# Fitting a minibinder to a bacterial hemerythrin-like protein

The surface this binder covers is formed by two helical stretches and the short loop between them, mixing hydrophobic side chains with polar and charged ones. It belongs to the target, a bacterial hemerythrin-like domain-containing protein. All structures and outcomes here are computed, and none has been tested experimentally.

Target sequence: MEIVKWRAEYATLVAEFDEEHKQIVRLINELYNGLKEEQAEEVVKDALQELVEYTHFHFDHEERLMRRFLYPGYTEQKRQHDSFRSTINDVNAMVEQGVTGMGLPLLQMLREWLVTHILEVDKKYGTFFRDKGFG

Starting binder: SVLEKRARVYLKIIMLRPKKGPPRNIKTEEEWKEWAISYVKAEAEALKKKGILTEAEAKELIRLFVKRLNAQ

Structure prediction before any mutation:
Amino acid sequence: MEIVKWRAEYATLVAEFDEEHKQIVRLINELYNGLKEEQAEEVVKDALQELVEYTHFHFDHEERLMRRFLYPGYTEQKRQHDSFRSTINDVNAMVEQGVTGMGLPLLQMLREWLVTHILEVDKKYGTFFRDKGFG
Amino acid sequence: SVLEKRARVYLKIIMLRPKKGPPRNIKTEEEWKEWAISYVKAEAEALKKKGILTEAEAKELIRLFVKRLNAQ
């Protein structure tokens, strides 16, 4: 079951990043299904940890390329990435401490942020990187 | 406390959400702060109506936001 479905309009047309965005969507759906099916606490913790780790990897990868090619939007992108990093780390820490109530509504709010970030912010770099011959 | 921890996390997530910014007629920092407090109150009320936050948690969330604004 999918709370987020990949759509063609999400594509930045930078193939490596589009695959990473698809992986984030899959990890969100896996966490959603674990929560919905009330799977064991450890299974849900593992799914959240995997989403957290992959998100850090993805943001690091984007930021490295933005710096390498002097993307003019780098500072604003990093600011938004850092805000999300701080938030998802706090969510993960609370789950590790056994704090309850980190359920489906919280995941839906995180999903909205990630999808909006891809649609409005990440797509802007697609044109830039393709103009540099990266793709 | 659990109440305070939950309030802090939901406040952070409310503040993460992309939005188009305040109404165009806002011209001062004080008007911006008033709008921001109203926005956070509306979001906290929505979460309370959905049964996600208790009344106490929503109040703590708003208190934390106002405290943060006043520290600036």

The binder has 72 residues, and the covered surface lies between target residues 83 and 116, so any higher-numbered residue named below is the target's. Each mutant is made from the running best and compared with it.

## 1. What does K to P at position 12 do?

Result: The mutant ranks lower, and the starting design stays. K12, in the binder's first helix, hydrogen-bonds to the target's S86, rests against T87 and forms a salt bridge with D90. With proline, the binder cannot be placed reliably. Proline lacks lysine's polar tip and disrupts helices, and either could explain this.

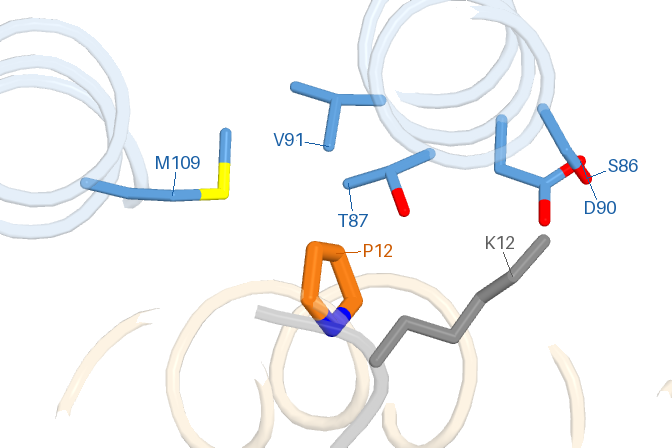
K to P at position 12 near target S86, T87 and D90, with the old side chain gray, the new one orange and target residues blue. Only one of the repeated predictions is pictured each time, with dashes for its possible hydrogen bonds; the text goes by what most predictions agree on, which may be fewer bonds.

## 2. What about V to Y at position 9 with K to S at position 12?

Result: The calculation disfavors the pair, which is dropped. Binder V9, also in the first helix, lies against target M94, but the mutant's placement is uncertain. Tyrosine may crowd that spot, and serine may be too short to replace lysine's contacts. Their effects cannot be separated.

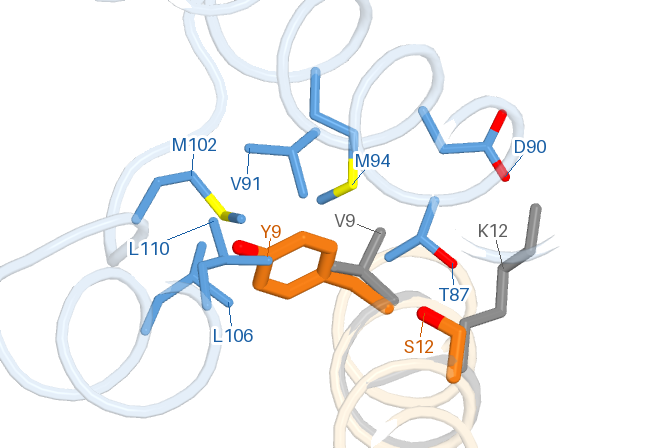
V to Y at position 9 and K to S at position 12, laid onto the earlier pose near target T87, D90 and M94.

## 3. How does I to L at position 13 fare?

Result: The mutant is predicted to bind more tightly and becomes the running best. Leucine keeps this helical position's contacts with target T87, L106 and M109, but leaves L110. Binder R6 also loses its hydrogen bond to the T100 backbone. These losses do not explain the gain, though leucine's greater preference for helices might.

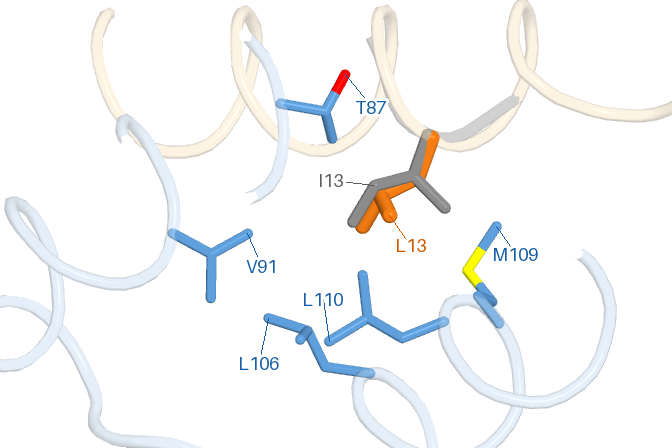
I to L at position 13 among target T87, L106, M109 and L110.

## 4. What follows from P to G at position 18?

Result: The mutant ranks far higher and is carried forward. In the loop after the binder's first helix, proline touches target T116, whereas glycine has no lasting partner. The pose shifts: binder R8 forms a salt bridge with D90, and R6 meets M94 and regains the T100 backbone. Meanwhile V9 leaves D90, and Y10 leaves L106 and M109. Glycine's flexibility may allow this resettling.

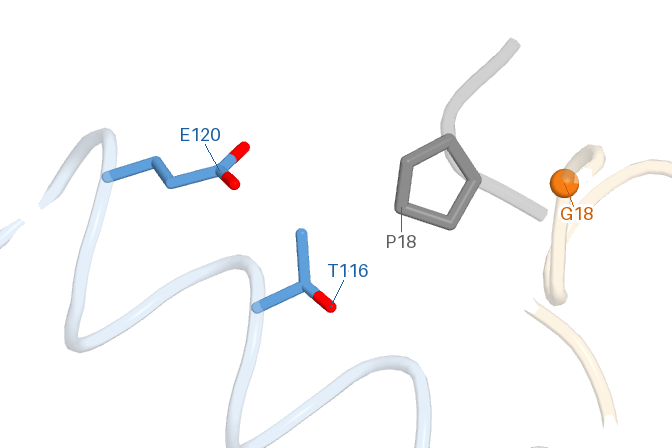
P to G at position 18 near target T116 and E120.

## 5. What do Y to N at position 10 and I to L at position 52 do together?

Result: The mutant is expected to be a much weaker binder and is set aside. Binder Y10 now covers target M102 and P105, while I52, in a loop, only grazes T100 and G101. No dependable pose emerges after the swaps. Replacing the ring with a small polar group seems the likelier cause, but neither swap is isolated.

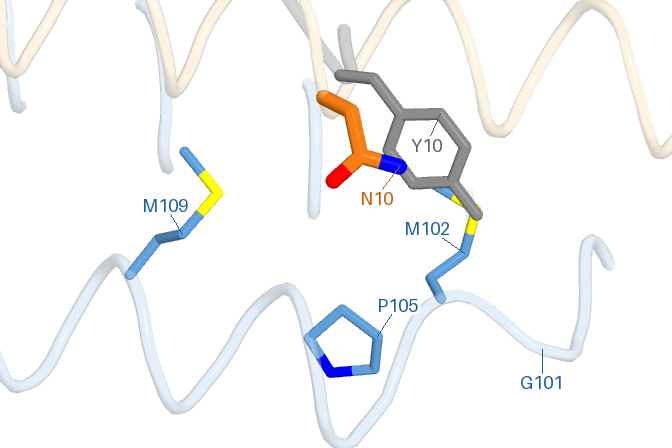
Y to N at position 10 near target M102 and P105.

## 6. How does L to I at position 16 compare?

Result: The calculation strongly disfavors it, so leucine stays. At the end of the binder's first helix, L16 nestles among target S83, F84, T87, M109 and W113. With isoleucine, the binding arrangement is unresolved. Both are equally large and hydrophobic, which suggests that branching next to the backbone fits this niche or the helix poorly.

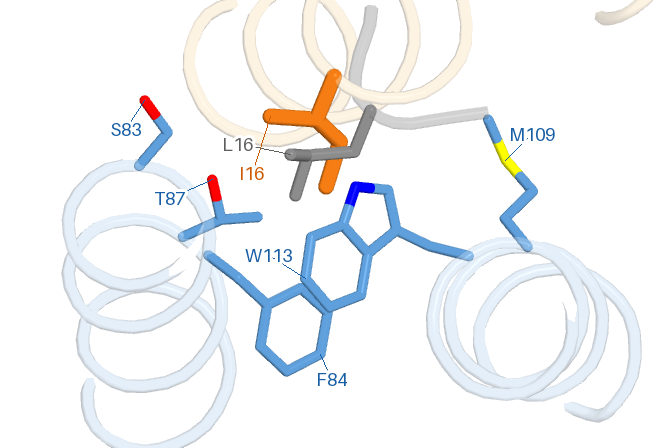
L to I at position 16 among target S83, F84, T87, M109 and W113.

## 7. What about K to P at position 12, R to Y at position 17 and K to A at position 20?

Result: The mutant ranks far lower and is discarded. Binder K12 pairs with target D90, loop residue R17 lies on M109 and pairs with E112, and K20 has no regular partner. The mutant has no trustworthy pose. Proline has already ranked lower alone and may be responsible, although R17's charge is removed too.

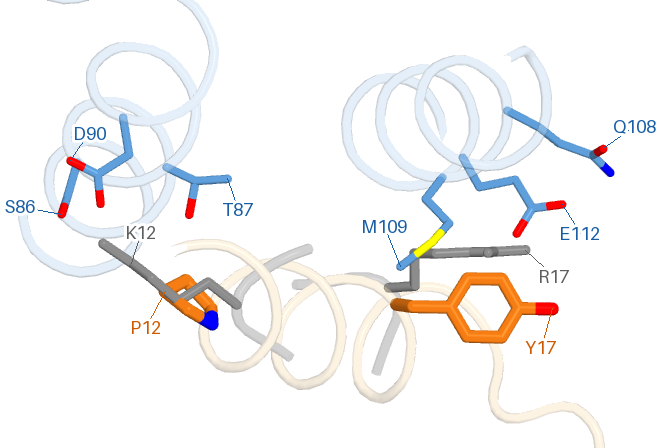
K to P at position 12 and R to Y at position 17 near target D90, M109 and E112.

## 8. What comes of K to Q at position 5, K to Q at position 12 and R to M at position 17?

Result: The mutant is expected to be a stronger binder and becomes the running best. Binder Q5 stays against target M94 but loses the hydrogen bond to Q97. Q12 trades lysine's S86 bond and D90 salt bridge for hydrogen bonds to T87 and D90.

M17 lies along Q108, M109 and E112, giving up arginine's salt bridge, while binder R24 picks up one with E112 and L16 leaves F84. Methionine's flexible, nonpolar chain may suit this stretch, but the gain belongs to the set.

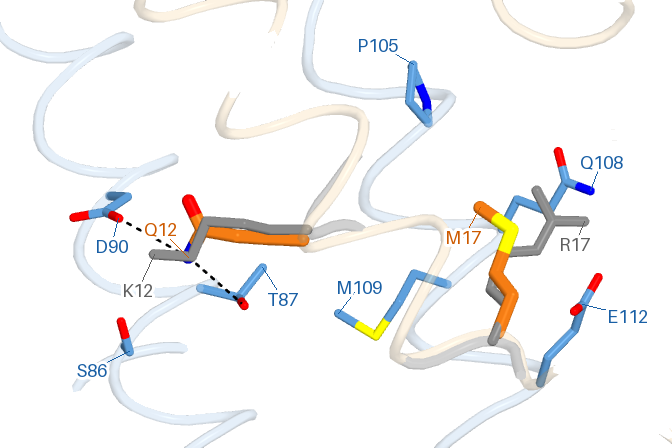
K to Q at position 12 and R to M at position 17 near target T87, D90, Q108, M109 and E112.

## 9. What does Q to K at position 12 do alone?

Result: The ranking is about the same, and glutamine stays. Lysine restores the hydrogen bond to target S86 and the salt bridge with D90, replacing glutamine's hydrogen bonds to T87 and D90. Either long polar side chain seems to serve, so the previous gain probably comes from position 5, position 17 or both.

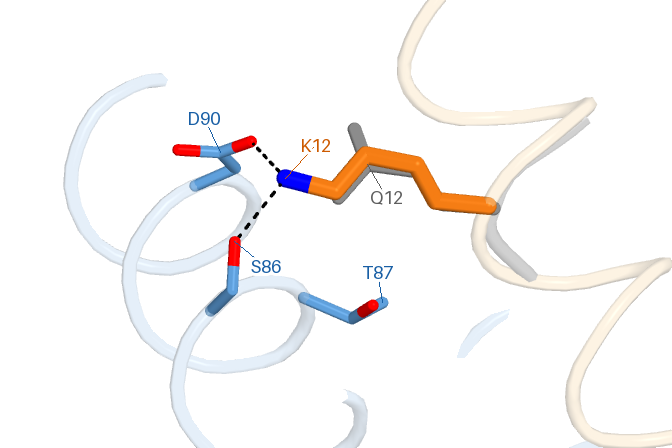
Q to K at position 12 beside target S86, T87 and D90.

## 10. How do G to P at position 18 and P to Y at position 23 fare?

Result: The calculation favors the pair, and both swaps are kept. Unlike glycine, binder P18 rests on target E112 and T116. Y23, also in a loop, lies against E112, which the old proline only brushes, and M17 leaves E112. Tyrosine may supply the gain, or proline may suit the shifted pose. The earlier benefit of glycine may therefore depend on its surroundings.

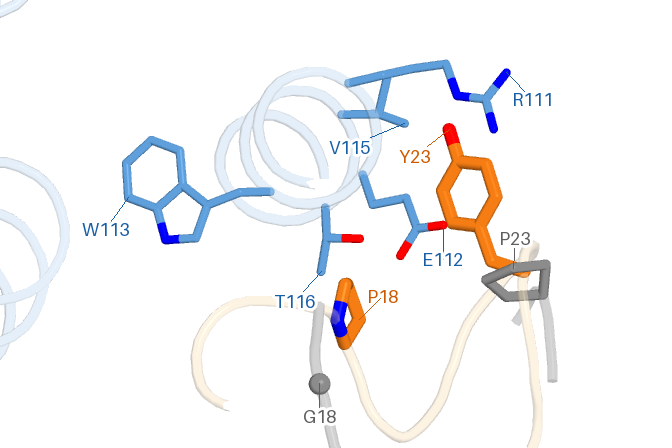
G to P at position 18 and P to Y at position 23 near target E112 and T116.

## 11. What happens with Y to K at position 10?

Result: The mutant is predicted to bind more weakly, so tyrosine remains. Its ring covers target M102 and P105, whereas lysine merely skims P105. Binder V9 also loses M102, although E43 gains contact with P105. This nonpolar patch appears to prefer a broad ring to a slender, charged chain.

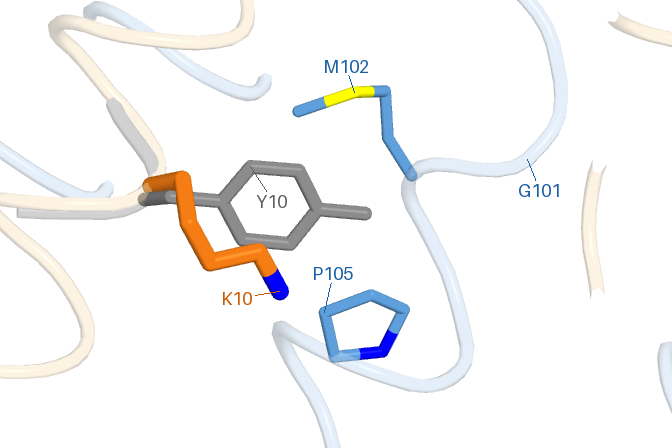
Y to K at position 10 near target M102 and P105.

## 12. What about Q to T at position 12 with E to K at position 43?

Result: The mutant ranks much lower and is not kept. Threonine still touches target T87 but loses the hydrogen bond to D90. In the binder's second helix, position 43 goes from grazing P105 to grazing P105 and Q108, and elsewhere Y23 gains R111. Threonine's short reach is a plausible cause, though the charge reversal could contribute.

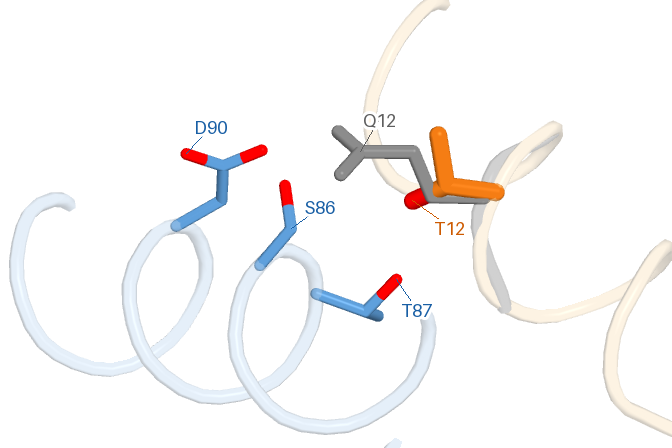
Q to T at position 12 beside target S86, T87 and D90.

## 13. What follows from Y to M at position 10, P to Q at position 18 and R to T at position 24?

Result: The mutant is expected to be a far weaker binder and is dropped. The swaps remove the ring on target M102 and P105, the proline on E112 and T116, and the arginine paired with E112. No convincing pose remains, and any of these losses could matter.

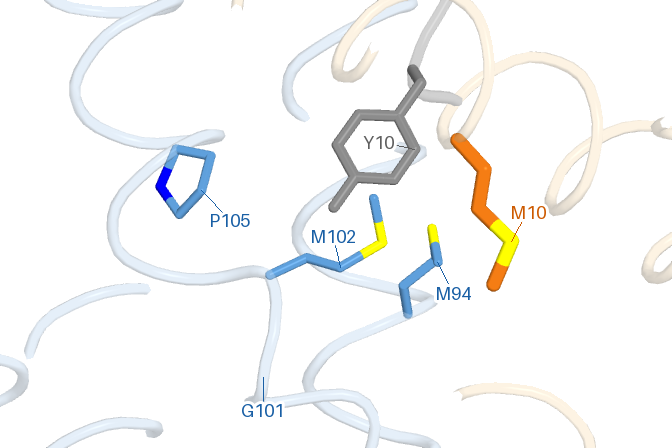
Y to M at position 10 near target M102 and P105.

## 14. How does R to H at position 8 fare?

Result: The mutant ranks about level, and arginine stays. At this first-helix position, a hydrogen bond to target D90 replaces the salt bridge, while binder Q12 gains a hydrogen bond to S86. A polar partner for D90 seems sufficient, even without a full charge.

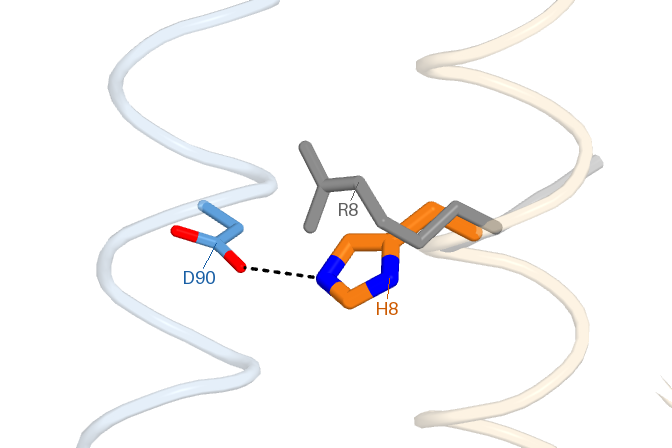
R to H at position 8 beside target D90.

## 15. What does Y to W at position 23 do?

Result: Predicted binding is essentially unchanged, so tyrosine is retained. Tryptophan keeps the contact with target E112 and extends to V115. There is apparently room for the larger ring, but little reward for filling it.

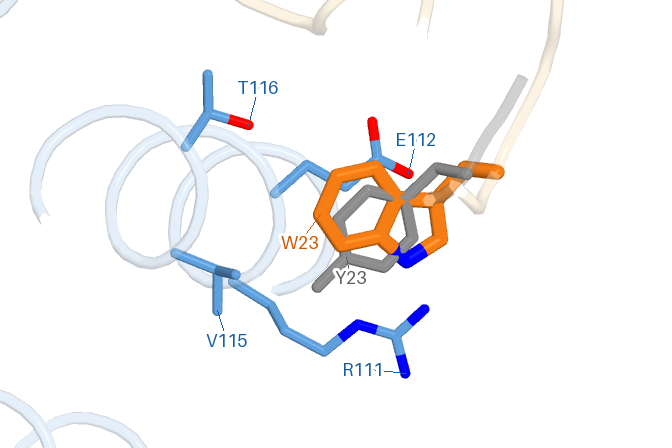
Y to W at position 23 near target E112 and V115.

## 16. What about R to K at position 8?

Result: The calculation shows no clear preference, and the running best stands. Lysine forms a salt bridge with target D90 just as arginine does, which suggests that the shape of the charged tip matters little here.

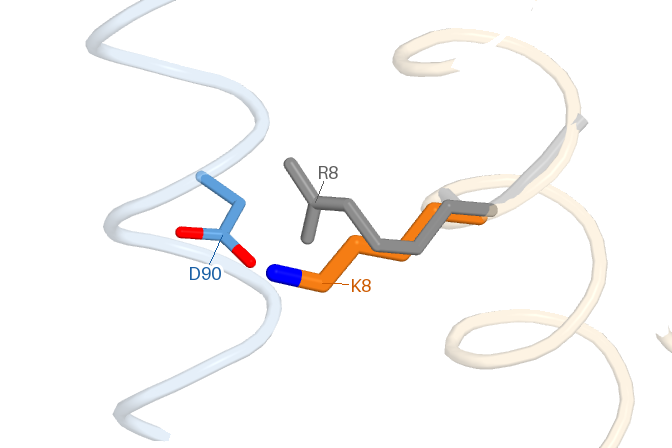
R to K at position 8 beside target D90.

## 17. How does M to W at position 17 compare?

Result: The two rank about equally, and methionine stays. Tryptophan keeps target Q108 and M109 and adds packing and a hydrogen bond with E112. Binder P18 gains W113, and Y23 gains R111 and V115. However, L16 loses W113, Y39 loses Q108 and L47 loses G101, so gains and losses may cancel.

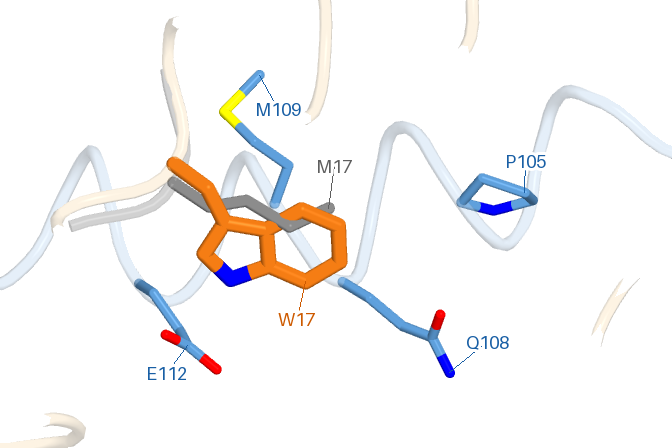
M to W at position 17 near target Q108, M109 and E112.

## 18. What comes of L to Y at position 13, P to K at position 18 and R to L at position 24?

Result: The mutant is strongly disfavored by the calculation and is discarded. Binder L13 sits among target T87, P105, L106 and M109, where tyrosine may be too bulky. The other swaps remove the proline on E112 and T116 and the arginine paired with E112. The mutant cannot be positioned with confidence, and no single swap can be blamed.

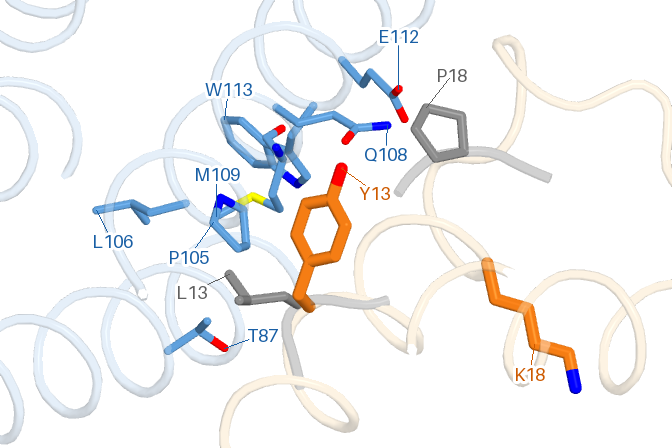
L to Y at position 13 and P to K at position 18, laid onto the earlier pose near target L106, M109 and E112.

## 19. What happens with M to H at position 17?

Result: The mutant ranks lower, and methionine remains. Histidine keeps target Q108 and M109 and hydrogen-bonds to E112, while binder Y23 gains V115 and Y39 loses Q108. Tryptophan shares these changes without a penalty, so they do not explain the drop. Histidine's smaller, more polar ring may cover M109 less well.

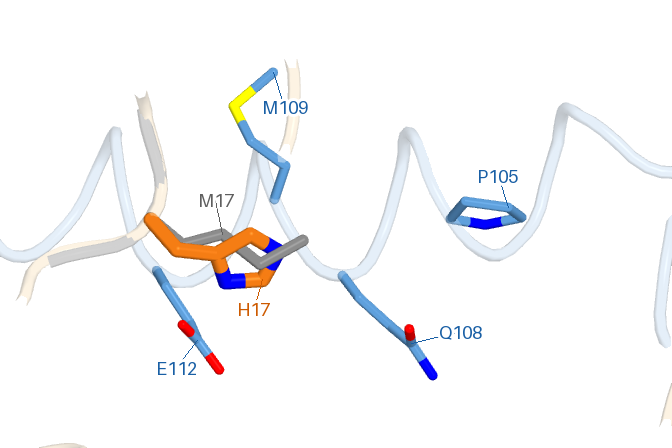
M to H at position 17 near target Q108, M109 and E112.

## What does this target want from a binder?

The overall best is mutant 10, which ranks far above the start and has a confidently predicted interface. It carries Q5, Q12, L13, M17 and Y23, with the original proline back at position 18.

Final binder: SVLEQRARVYLQLIMLMPKKGPYRNIKTEEEWKEWAISYVKAEAEALKKKGILTEAEAKELIRLFVKRLNAQ

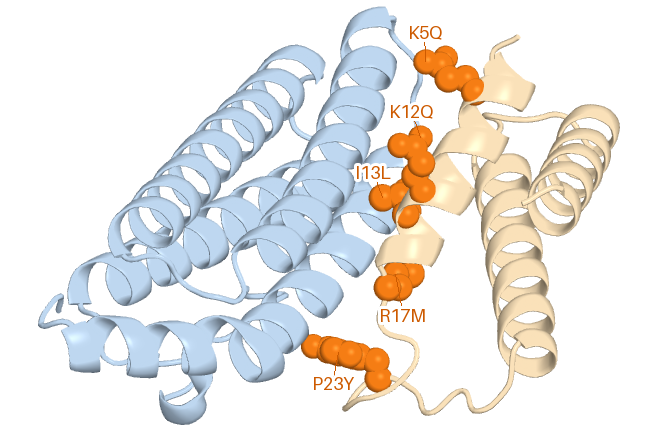
The final complex, with the target pale blue, the binder pale orange and side chains that differ from the start as orange spheres.

The predictions favor a hydrophobic face on the binder's first helix: leucine at position 13 against target L106 and M109, leucine at 16 against F84 and W113, and tyrosine at 10 over M102 and P105. Beside that face, they favor polar partners for target D90, with arginine, lysine or histidine at binder position 8 and glutamine or lysine at 12.

In the binder's loop, they favor methionine or tryptophan at 17 against target Q108 and M109, and accept tyrosine or tryptophan at 23 against E112. Binder P18 and R24 also meet E112, though their separate value in the final design is untested.

The predictions argue against proline at binder position 12, isoleucine at 13 or 16, lysine at 10 and histidine at 17. Short side chains at 12 and tyrosine at 13 also look unpromising, but appear only alongside other swaps.